Redesigning a nanobody interface on a chlamydial Fido domain-containing protein

The target is a Fido domain-containing protein from Chlamydiota, and the binder is a 118-residue nanobody. Residues are numbered sequentially along each chain shown, not by an antibody scheme.

Target sequence: MIFLSVEEVILIHDHLVSAYGGLHGIRDMGLLVSAIEMPKTTMFGEYLHESIFDKSSAYLFHIVCNHAFLDGNKRTGAAATLIFLSQNDCKMKYDMREFEEMVCRVAQGLFSKEEISNFLKHQDK
Starting nanobody sequence: QVQLQESGGGLVQAGGSLRLSCAASGSTLSGLLMGWYRQAPGKEREFVAAISSGQRPAYADSVKGRFTISRDNAKNTVYLQMNSLKPEDTAVYYCAVFGIDGLLVKYWGQGTQVTVSS

Co-folded model of the target and the binder:
């Protein structure tokens, strides 16, 4: 399993703000580190987020909902999630309008990590 | 179809330097990110450095100040200058390119061995 680094996510965020607008910068580094470490977190020697889709949902949920960046949390969470899936050989295709709508629901507190994981599993192949 | 070819690996003594290169071909996509990852024996593959199409680099803490990443967008080539090498830098180094918005796919090279003897 190839995990994301905090440095990678910061680079992605900076690019997305430059391309799509918004304020550059990190509001809370501790919350960012927490979000990036969540998929690696173990309890009693087992991952809290077992599957690749559970780990991906943790990235999306915590990057979006922790609000660690000044702007671009939704876009950064979406990009980070897709990078993680791609680098671990997940060949799923997502309808980008549907994907973006799901991310907006996450930001509104309307989608749980379990619901995100189910969304990521169920794609047109 | 994107193909990645790494070069520049080898055996070097601690304190020495190596320069890795990776050329991407087979696509007009320049890649959002180009970068380097490494995998030591018995460990998971980990991030080393990346550089955006806008030339902004990022580094893992363990390599900051010792490694310098650069890219030539016209040649779709990324470079990693590795200075002050330590035995803990011993790993297979993989080149990676991540695609653009909308269809985000990551492509990997075959890897090049870097061995740093104490």
């Amino acid at each position: 399993m190839i995990f994301l680094s905090v440095e990678e996510v910061i680079l992605i965020h900076d690019h997305l703000v430059s391309a799509y607008g918004g304020l550059h910068g990190i509001r809370d580094m501790g919350l960012l580190v927490s979000a990036i470490e969540m998929p690696k977190t173990t309890m009693f020697g087992e991952y809290l987020h077992e599957s690749i889709f559970d780990k991906s949902s943790a990235y999306l949920f915590h990057i979006v909902c922790n609000h660690a960046f000044l702007d671009g949390n939704k876009r950064t969470g979406a990009a980070a999630t897709l990078i993680f899936l791609s680098q671990n050989d997940c060949k799923m295709k997502y309808d980008m309008r549907e994907f973006e709508e799901m991310v907006c629901r996450v930001a509104q507190g309307l989608f749980s990590k379990e619901e995100i994981s189910n969304f990521l599993k169920h794609q047109d192949k | 179809q994107v193909q990645l070819q790494e070069s520049g690996g080898g055996l070097v003594q601690a304190g020495g330097s190596l320069r890795l290169s990776c050329a991407a071909s087979g696509s007009t996509l320049s890649g959002l990110l180009m970068g380097w990852y490494r995998q030591a024996p018995g460990k998971e593959r980990e991030f080393v450095a990346a550089i955006s199409s806008g030339q902004r680099p990022a580094y893992a803490d363990s390599v900051k100040g010792r490694f310098t990443i650069s890219r030539d967008n016209a040649k779709n080539t990324v470079y990693l200058q590795m200075n002050s090498l330590k035995p803990e830098d011993t790993a297979v180094y993989y080149c990676a390119v991540f695609g653009i918005d909308g269809l985000l796919v990551k492509y990997w090279g075959q890897g090049t061995q870097v061995t740093v003897s104490s």

The target site combines helical residues from two stretches, Glu7 to Tyr20 and Ala79 to Gln87, with loop residues Met1, Ile2 and Ser5. Its surface is mixed. Ile10, Leu11, Ile12, Ala79, Leu82 and Ile83 offer greasy contact area, Glu7, Glu8 and Asp14 bring negative charge, and His15, Ser86 and Gln87 add polar groups.

In the starting nanobody, Leu33 of CDR1 lies against target Leu11 and Ile12, while Arg56 of CDR2 forms a salt bridge with target Asp14. In CDR3, Phe98 rests on target Ile83, Leu104 on target Leu82, and Lys106 pairs with target Glu8 while also bonding to Ser86 and Gln87. Framework residues Tyr37, Arg45 and Phe47 cover the edge near target Ile2, Ser5, Glu7 and Glu8. All structures and binding changes described here are predictions from a computational model, not observations.

1. The first design carries two CDR3 mutations, phenylalanine 98 to tyrosine and glycine 102 to asparagine. Computed binding goes up, and both mutations enter the baseline. Phe98 touches only target Ile83. Tyr98 keeps that contact and adds a hydrogen bond to target Glu8, against which it also packs. A likely reason for the gain is that tyrosine stays aromatic while offering a polar group to an acidic neighbor. Residue 102 has no steady target contact as glycine or as asparagine, so its share, if any, cannot be read from the interface.

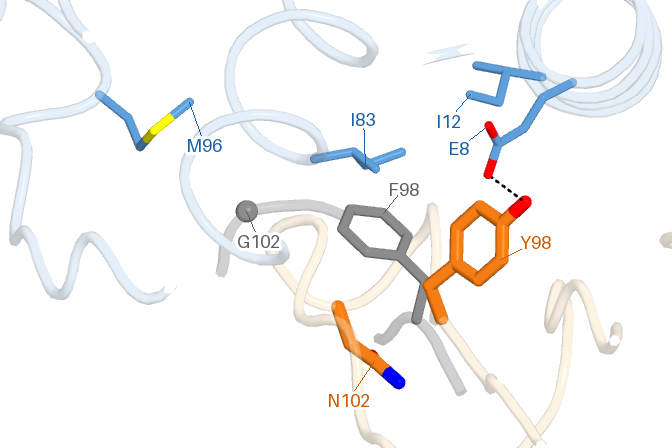
Phenylalanine 98 to tyrosine and glycine 102 to asparagine, with target Glu8, Ile12, Ile83 and Met96 drawn; the old side chains are gray, the new ones orange and the target's residues blue. The close-ups each come from a single predicted structure, whose polar contacts are dashed; some don't hold up in repeat predictions, and the text doesn't count them.

2. The next design changes arginine 56 in CDR2 to tyrosine and aspartate 101 in CDR3 to phenylalanine. Computed binding goes down sharply, and the baseline stays as it was. Before the change, Arg56 packs against target Asp14 and forms a salt bridge with it, and Asp101 hydrogen-bonds to target His15. Afterwards the model settles on no reliable placement for either new residue, so there are no new contacts to interpret. Both mutations replace a charged side chain with an aromatic one, and losing those polar links may well contribute, but the design does not show which loss matters more.

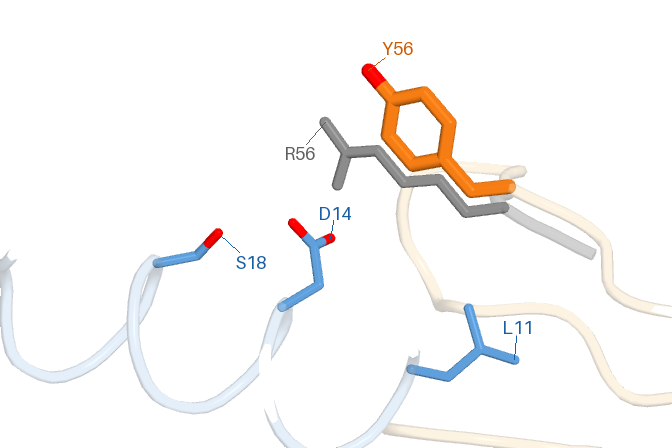
Arginine 56 to tyrosine, with target Leu11, Asp14 and Ser18 drawn.

3. Three mutations come together here: glycine 31 to asparagine in CDR1, and isoleucine 100 to leucine and lysine 106 to isoleucine in CDR3. Computed binding goes up, and all three are carried forward. Gly31 only grazes target His15, whereas Asn31 packs against it and hydrogen-bonds to it through its own backbone. Leu100 keeps the contacts of Ile100 with target Ile12 and His15 and adds Ile83. At 106 the exchange is mixed: the salt bridge to target Glu8 and the hydrogen bond to Gln87 disappear, while the backbone hydrogen bond to Ser86 remains and Ile106 packs on Ser86 and Gln87. Elsewhere, Tyr37 gains a hydrogen bond to target Gln87, the Glu44 side chain gains one to the backbone of Met1, and Val105 reaches Ser86, while Trp108 loses Ile2. The added contacts probably outweigh the lost charge pair, though no single mutation can be credited.

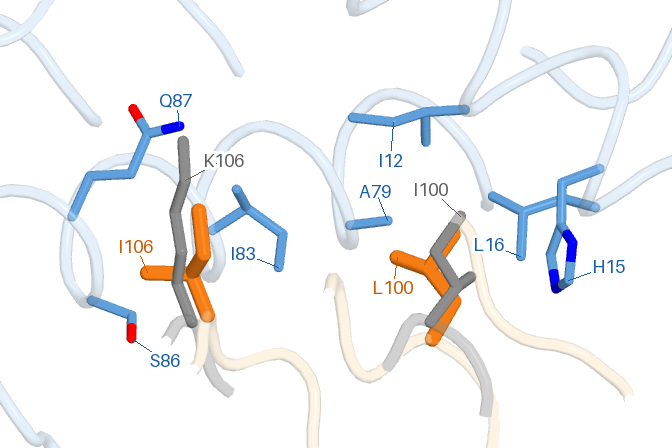
Isoleucine 100 to leucine and lysine 106 to isoleucine, with target Ile12, His15, Leu16, Ala79, Ile83, Ser86 and Gln87 drawn.

4. Leucine 29 in CDR1 becomes threonine and leucine 104 in CDR3 becomes proline. With this pair computed binding goes up again, and the baseline takes on both. Leu104 lies on target Ala79 and Leu82; Pro104 holds both and also reaches Ile83. Nearby, Leu103 gains contact with target Met96, while Val105 loses Ser86. The wider nonpolar contact around 104 is a reasonable explanation. Residue 29 has no steady target contact before or after, so any effect it has would not be visible at the interface.

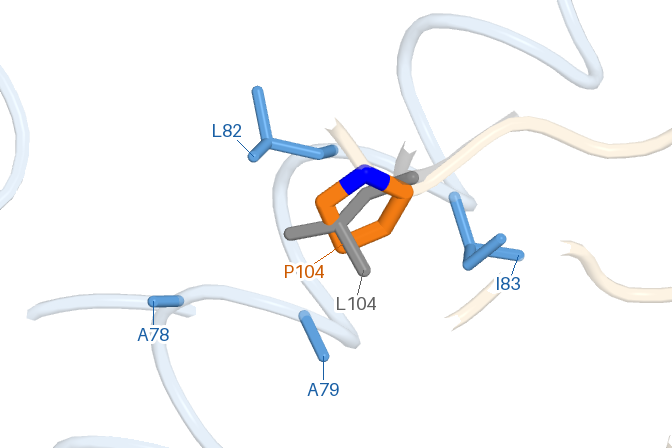
Leucine 104 to proline, with target Ala78, Ala79, Leu82 and Ile83 drawn.

5. This design combines leucine 33 to phenylalanine in CDR1 with leucine 103 to glycine in CDR3. The result is a large drop in computed binding, and neither mutation is kept. Phe33 still packs on target Leu11 and Ile12, just as Leu33 does. Leu103, by contrast, sits on target Leu82, Tyr94 and Met96 in the baseline, and Gly103 has no steady target contact. Tyr98 and Leu100 also lose Ile12, and Leu100 loses Ile83. The missing side chain at 103 is a plausible cause, but the larger ring at 33 may also play a part.

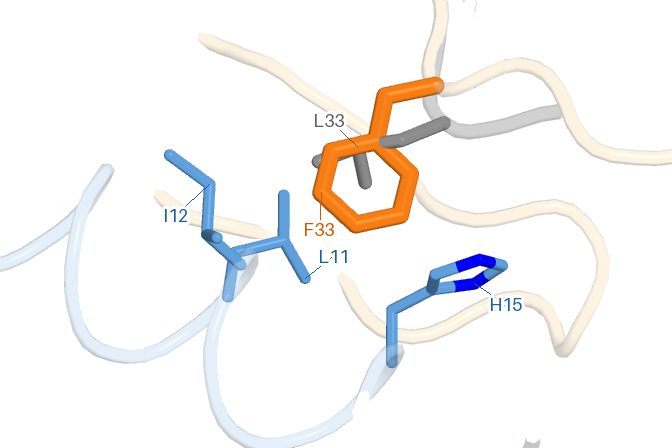
Leucine 33 to phenylalanine, with target Leu11, Ile12 and His15 drawn.

6. Here tyrosine 59 in CDR2 is replaced by lysine, tyrosine 98 in CDR3 by histidine, and proline 104 by valine. Computed binding goes down by a large margin, leaving the baseline unchanged. Residue 59 merely grazes target Glu7 in either form. Tyr98 hydrogen-bonds to target Glu8 and packs on Glu8, Ile12 and Ile83, whereas His98 keeps only Ile83. Val104 retains Ala79 and Ile83 but gives up Leu82. Arg56 loses Leu11, and Leu100 loses Ile12 and Ile83, while Tyr37 gains packing on Glu8. Histidine's smaller ring probably covers less of this patch than tyrosine does, although three simultaneous mutations leave the blame unassigned.

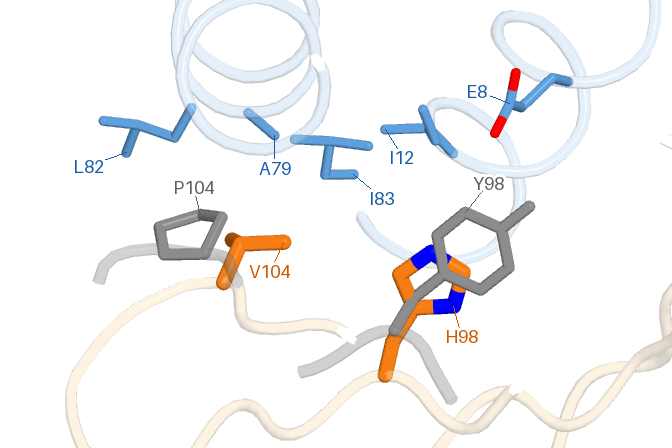
Proline 104 to valine and tyrosine 98 to histidine, with target Glu8, Ile12, Ala79, Leu82 and Ile83 drawn.

7. Arginine 56 changes to isoleucine, leucine 103 to valine, and isoleucine 106 to leucine. Computed binding goes down, and the baseline holds. Ile56 keeps the packing on target Leu11 but loses both the packing and the salt bridge with Asp14. Val103 touches only Met96, where Leu103 also reaches Leu82 and Tyr94. Leu106 preserves the backbone hydrogen bond to Ser86 and the packing on Gln87, but no longer packs on Ser86. Glu44 also loses its packing on Met1. An uncharged side chain at 56 cannot pair with an aspartate, which may explain part of the fall.

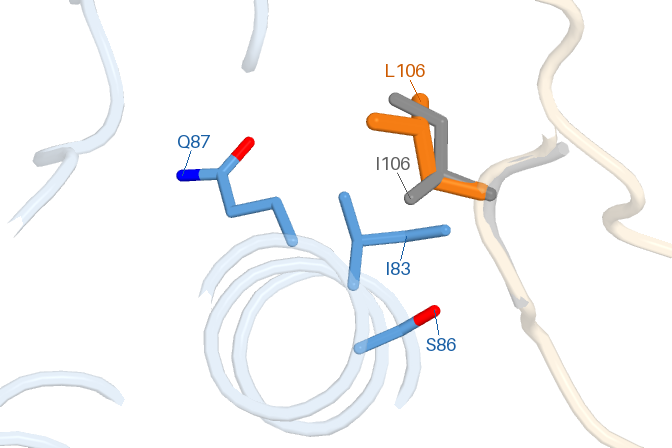
Isoleucine 106 to leucine, with target Ile83, Ser86 and Gln87 drawn.

8. In this design both arginine 56 and isoleucine 106 become serine. Computed binding goes down steeply, so the baseline is retained. Ser56 hardly reaches target Leu11 and makes no listed contact with Asp14. Ser106 keeps the backbone hydrogen bond to target Ser86 and adds another hydrogen bond to it, but its packing on Ser86 and Gln87 is gone. Some contacts appear elsewhere: Tyr37 on Glu8, Phe47 on Glu7, and a hydrogen bond from Tyr98 to Gln87. Glu44 loses Met1. Serine is small and uncharged, so it probably replaces neither the arginine's charge nor the isoleucine's bulk.

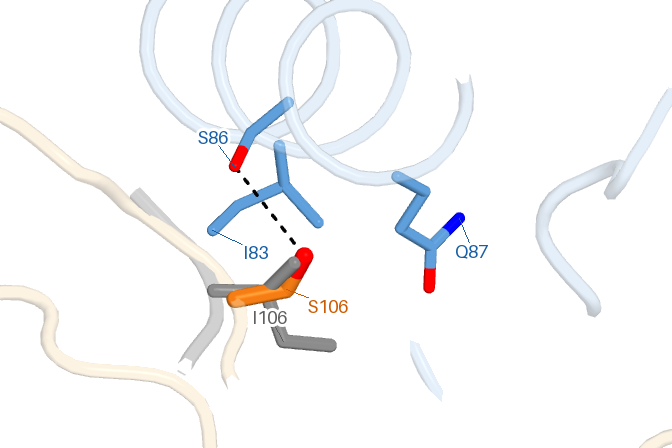
Isoleucine 106 to serine, with target Ile83, Ser86 and Gln87 drawn.

9. Serine 52 in CDR2 is changed to threonine and valine 105 in CDR3 to glutamine. Computed binding goes up, and the pair joins the baseline. Ser52 only brushes target Leu11, while Thr52 packs against it. Residue 105 stays at the margin, lightly touching target Ile83 and Ser86 both as valine and as glutamine. Threonine's additional methyl group offers a simple reason for the better contact with Leu11, but a contribution from Gln105 is not excluded.

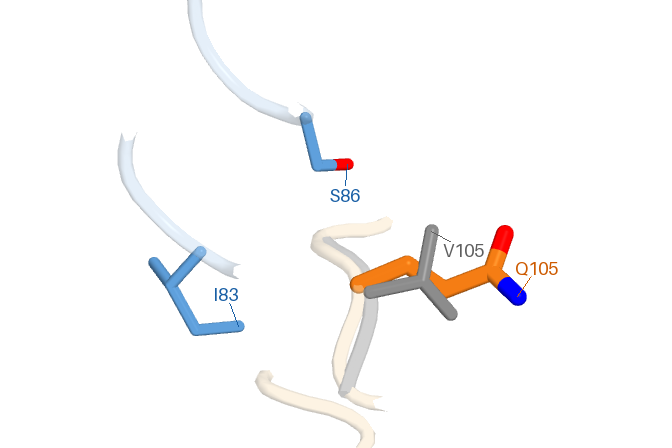
Valine 105 to glutamine, with target Ile83 and Ser86 drawn.

10. Two CDR3 mutations follow, leucine 103 to isoleucine and isoleucine 106 to tyrosine. Computed binding goes down markedly, and both are dropped. In the current baseline Leu103 has no steady target contact, and Ile103 does little more than graze Tyr94. Tyr106 keeps the backbone hydrogen bond to target Ser86 and the packing on Ser86 and Gln87, and even adds Ile83. Trp108 also gains Ile2, while Glu44 loses its hydrogen bond to the backbone of Met1 and Leu100 loses Ile12. These contacts do not account for so large a fall; the bulk of tyrosine at 106 may disturb its surroundings, but that remains a guess.

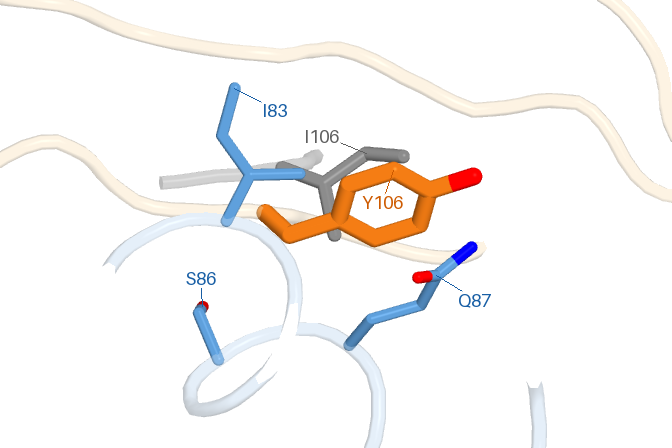
Isoleucine 106 to tyrosine, with target Ile83, Ser86 and Gln87 drawn.

11. Proline 104 to valine is paired with isoleucine 106 to lysine. Computed binding is essentially unchanged, and the baseline is not replaced. Val104 packs on the same target residues as Pro104, namely Ala79, Leu82 and Ile83. Lys106 keeps the backbone hydrogen bond to Ser86 and the packing on Ser86 and Gln87, and adds a hydrogen bond to Gln87. Tyr37 gives up its own hydrogen bond to Gln87 and packs on Ile2 instead. The near-identical contacts fit the flat result, though opposing effects of the two mutations could also cancel.

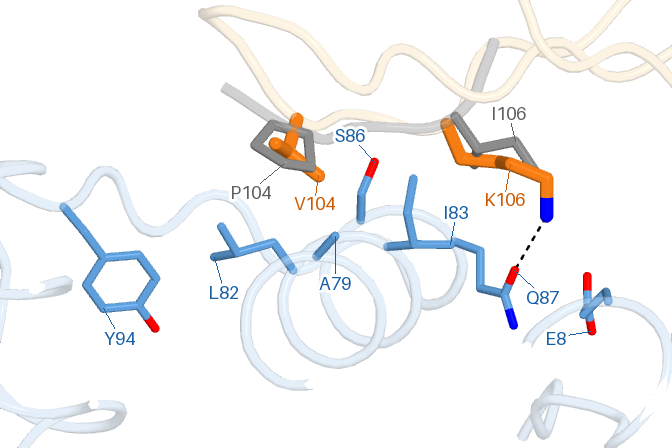
Isoleucine 106 to lysine and proline 104 to valine, with target Glu8, Ala79, Leu82, Ile83, Ser86, Gln87 and Tyr94 drawn.

12. Isoleucine 51 in CDR2 becomes serine, and tyrosine 98 returns to phenylalanine. Computed binding goes down, and the baseline keeps Ile51 and Tyr98. Residue 51 lightly touches target Leu11 in both forms. Phe98 still packs on target Ile12 and Ile83 but lacks the hydrogen bond to Glu8. In CDR2, Thr52 loses Leu11 and Arg56 loses its packing on Leu11 and Asp14, while Gln55 gains Asp14; in CDR3, Leu103 gains Leu82. Loss of the polar link to Glu8 is a likely contributor, alongside the weakened CDR2 contacts.

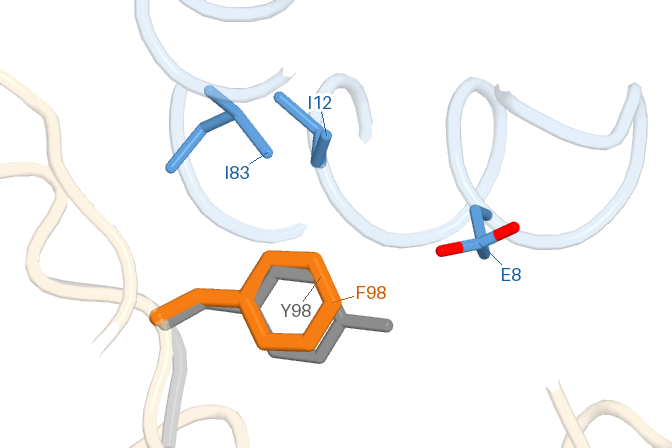
Tyrosine 98 to phenylalanine, with target Glu8, Ile12 and Ile83 drawn.

13. Proline 57 in CDR2 is mutated to threonine and leucine 100 in CDR3 to valine. Computed binding stays about level, so the baseline stands. Residue 57 makes only light contact with target Leu11 either way. Leu100 packs on Ile12, His15 and Ile83; Val100 keeps His15, loses the other two and picks up Leu16. Arg56 also loses Leu11, and Pro104 loses Ile83. Valine is smaller but still nonpolar, which may be why the exchange is tolerated, although the lost contacts alone would suggest a decline.

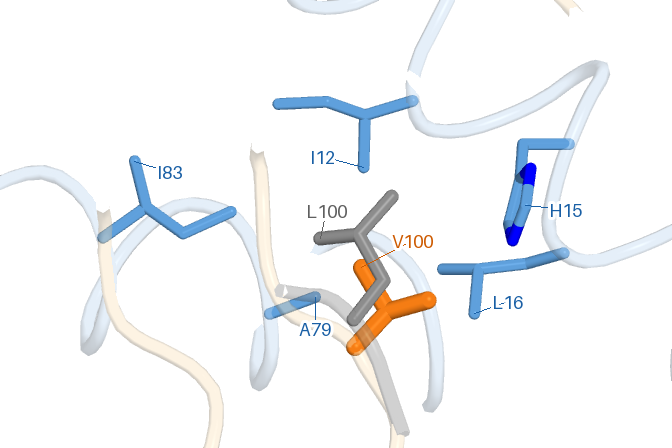
Leucine 100 to valine, with target Ile12, His15, Leu16, Ala79 and Ile83 drawn.

14. Arginine 56 to tyrosine appears again, now with proline 104 to leucine. Computed binding goes down, and neither mutation is adopted. This time the model places Tyr56 clearly: it packs on target Leu11 but has lost the packing and salt bridge with Asp14. Leu104 retains Ala79 and Leu82 and loses Ile83. The missing charge pair at 56 is a probable factor, with the narrower contact at 104 as a possible second one.

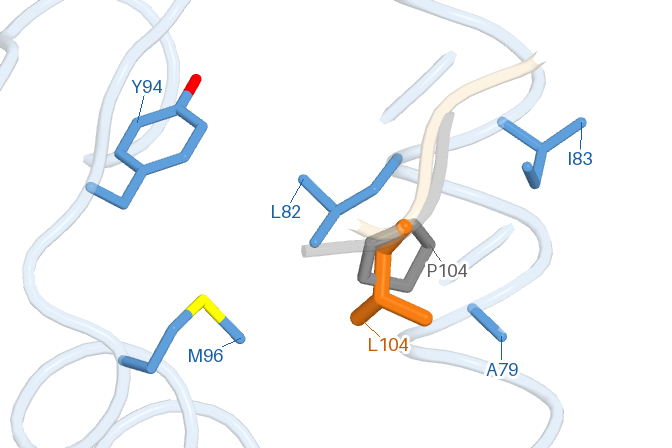
Proline 104 to leucine, with target Ala79, Leu82, Ile83, Tyr94 and Met96 drawn.

15. Leucine 33 is changed to serine and isoleucine 106 to threonine. Computed binding goes down heavily, and the baseline is unaltered. Ser33 exchanges the packing on target Leu11 and Ile12 for a hydrogen bond to His15. Thr106 keeps the backbone hydrogen bond to Ser86, gains one to Gln87 and still packs on Gln87, but not on Ser86. Ala50 and Tyr98 pick up Leu11, while Arg56 loses it. A small polar residue at 33 is probably a poor match for two greasy target side chains, yet the mutation at 106 may share in the loss.

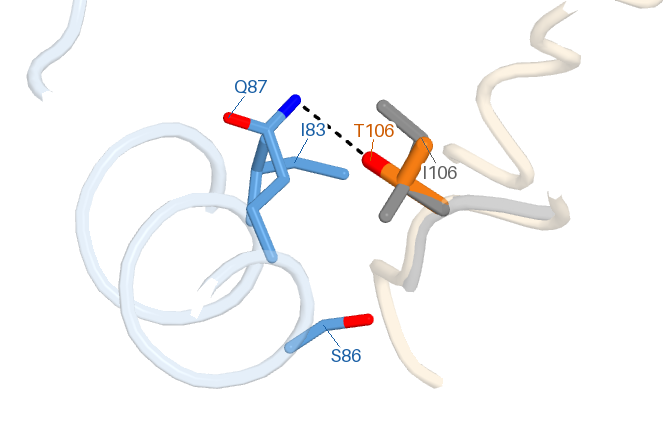
Isoleucine 106 to threonine, with target Ile83, Ser86 and Gln87 drawn.

16. This design joins arginine 56 to serine with glutamine 105 to tyrosine. Computed binding goes down, and the baseline remains in place. Ser56 makes only faint contact with target Leu11 and Asp14, in place of the arginine's packing and salt bridge. Tyr105 packs on Ser86, which Gln105 merely grazes, and Thr52 loses Leu11. The extra contact at 105 evidently does not compensate, plausibly because the short, uncharged serine cannot pair with Asp14.

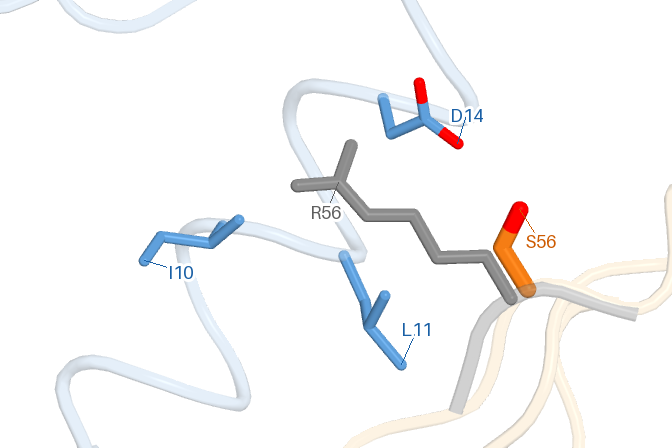
Arginine 56 to serine, with target Ile10, Leu11 and Asp14 drawn.

17. Proline 104 to tyrosine is combined with isoleucine 106 to asparagine. Computed binding goes down, and the baseline is kept. Tyr104 holds target Ala79 and Leu82 and trades Ile83 for Met96. Asn106 packs on Ile83 and keeps the backbone hydrogen bond to Ser86, but loses the packing on Ser86 and Gln87. Arg56 also loses its packing on Asp14. Asparagine's polarity may suit this partly greasy contact less well than isoleucine does, though the change at 104 cannot be separated from it.

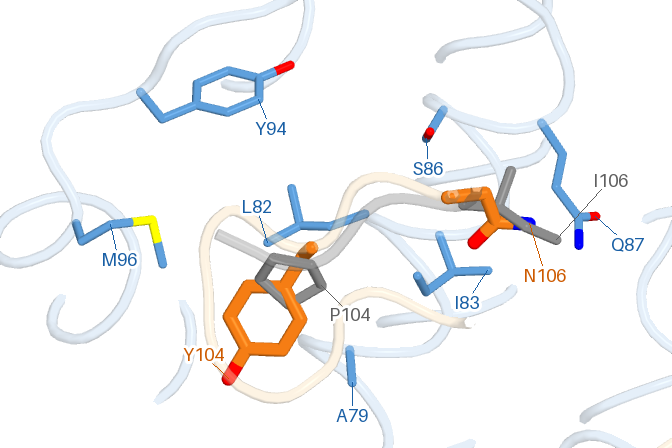
Proline 104 to tyrosine and isoleucine 106 to asparagine, with target Ala79, Leu82, Ile83, Ser86, Gln87, Tyr94 and Met96 drawn.

The best design overall is therefore the baseline set by the ninth design. It differs from the start by Thr29, Asn31, Thr52, Tyr98, Leu100, Asn102, Pro104, Gln105 and Ile106, and its computed binding is far better than that of the starting nanobody.

Final nanobody sequence: QVQLQESGGGLVQAGGSLRLSCAASGSTTSNLLMGWYRQAPGKEREFVAAITSGQRPAYADSVKGRFTISRDNAKNTVYLQMNSLKPEDTAVYYCAVYGLDNLPQIYWGQGTQVTVSS

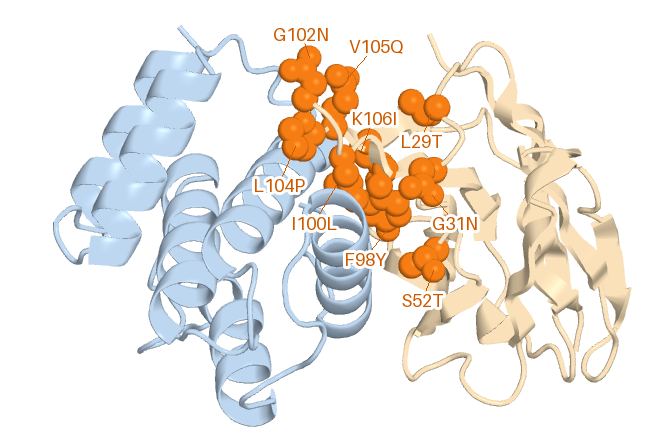
The whole final complex, with the target in pale blue, the binder in pale orange, and the side chains that differ from the start as orange spheres.

What this target wants from a binder, as far as the predictions show, is greasy contact anchored by a few well-placed polar links. At 56 they favor arginine, which packs on target Leu11 and pairs with Asp14; tyrosine, isoleucine and serine all accompany losses, though always beside another mutation. At 98 they favor tyrosine, which joins an aromatic face for Ile12 and Ile83 to a hydrogen bond with Glu8; phenylalanine and histidine both appear in weaker designs.

At 33, leucine suits target Leu11 and Ile12, and neither a larger aromatic nor a small polar residue is supported. Position 100 calls for a nonpolar side chain, with leucine in the best design and valine apparently tolerated. Proline at 104 covers Ala79, Leu82 and Ile83; valine can match it in one pairing, while leucine and tyrosine occur only in designs that fall behind it. At 106, isoleucine packs on Ser86 and Gln87, and lysine is a possible alternative. Leucine, serine, threonine, asparagine and tyrosine there all coincide with losses, even though each keeps the backbone hydrogen bond to Ser86, so that bond alone does not secure good computed binding.

Threonine at 52 and asparagine at 31 add contacts with Leu11 and His15, but their separate value is untested. The predictions advise against giving up the charge at 56, the hydroxyl at 98 or the greasy side chain at 33, and against judging a mutation by its number of contacts alone. Because every design changes at least two residues, these preferences are best tested one mutation at a time.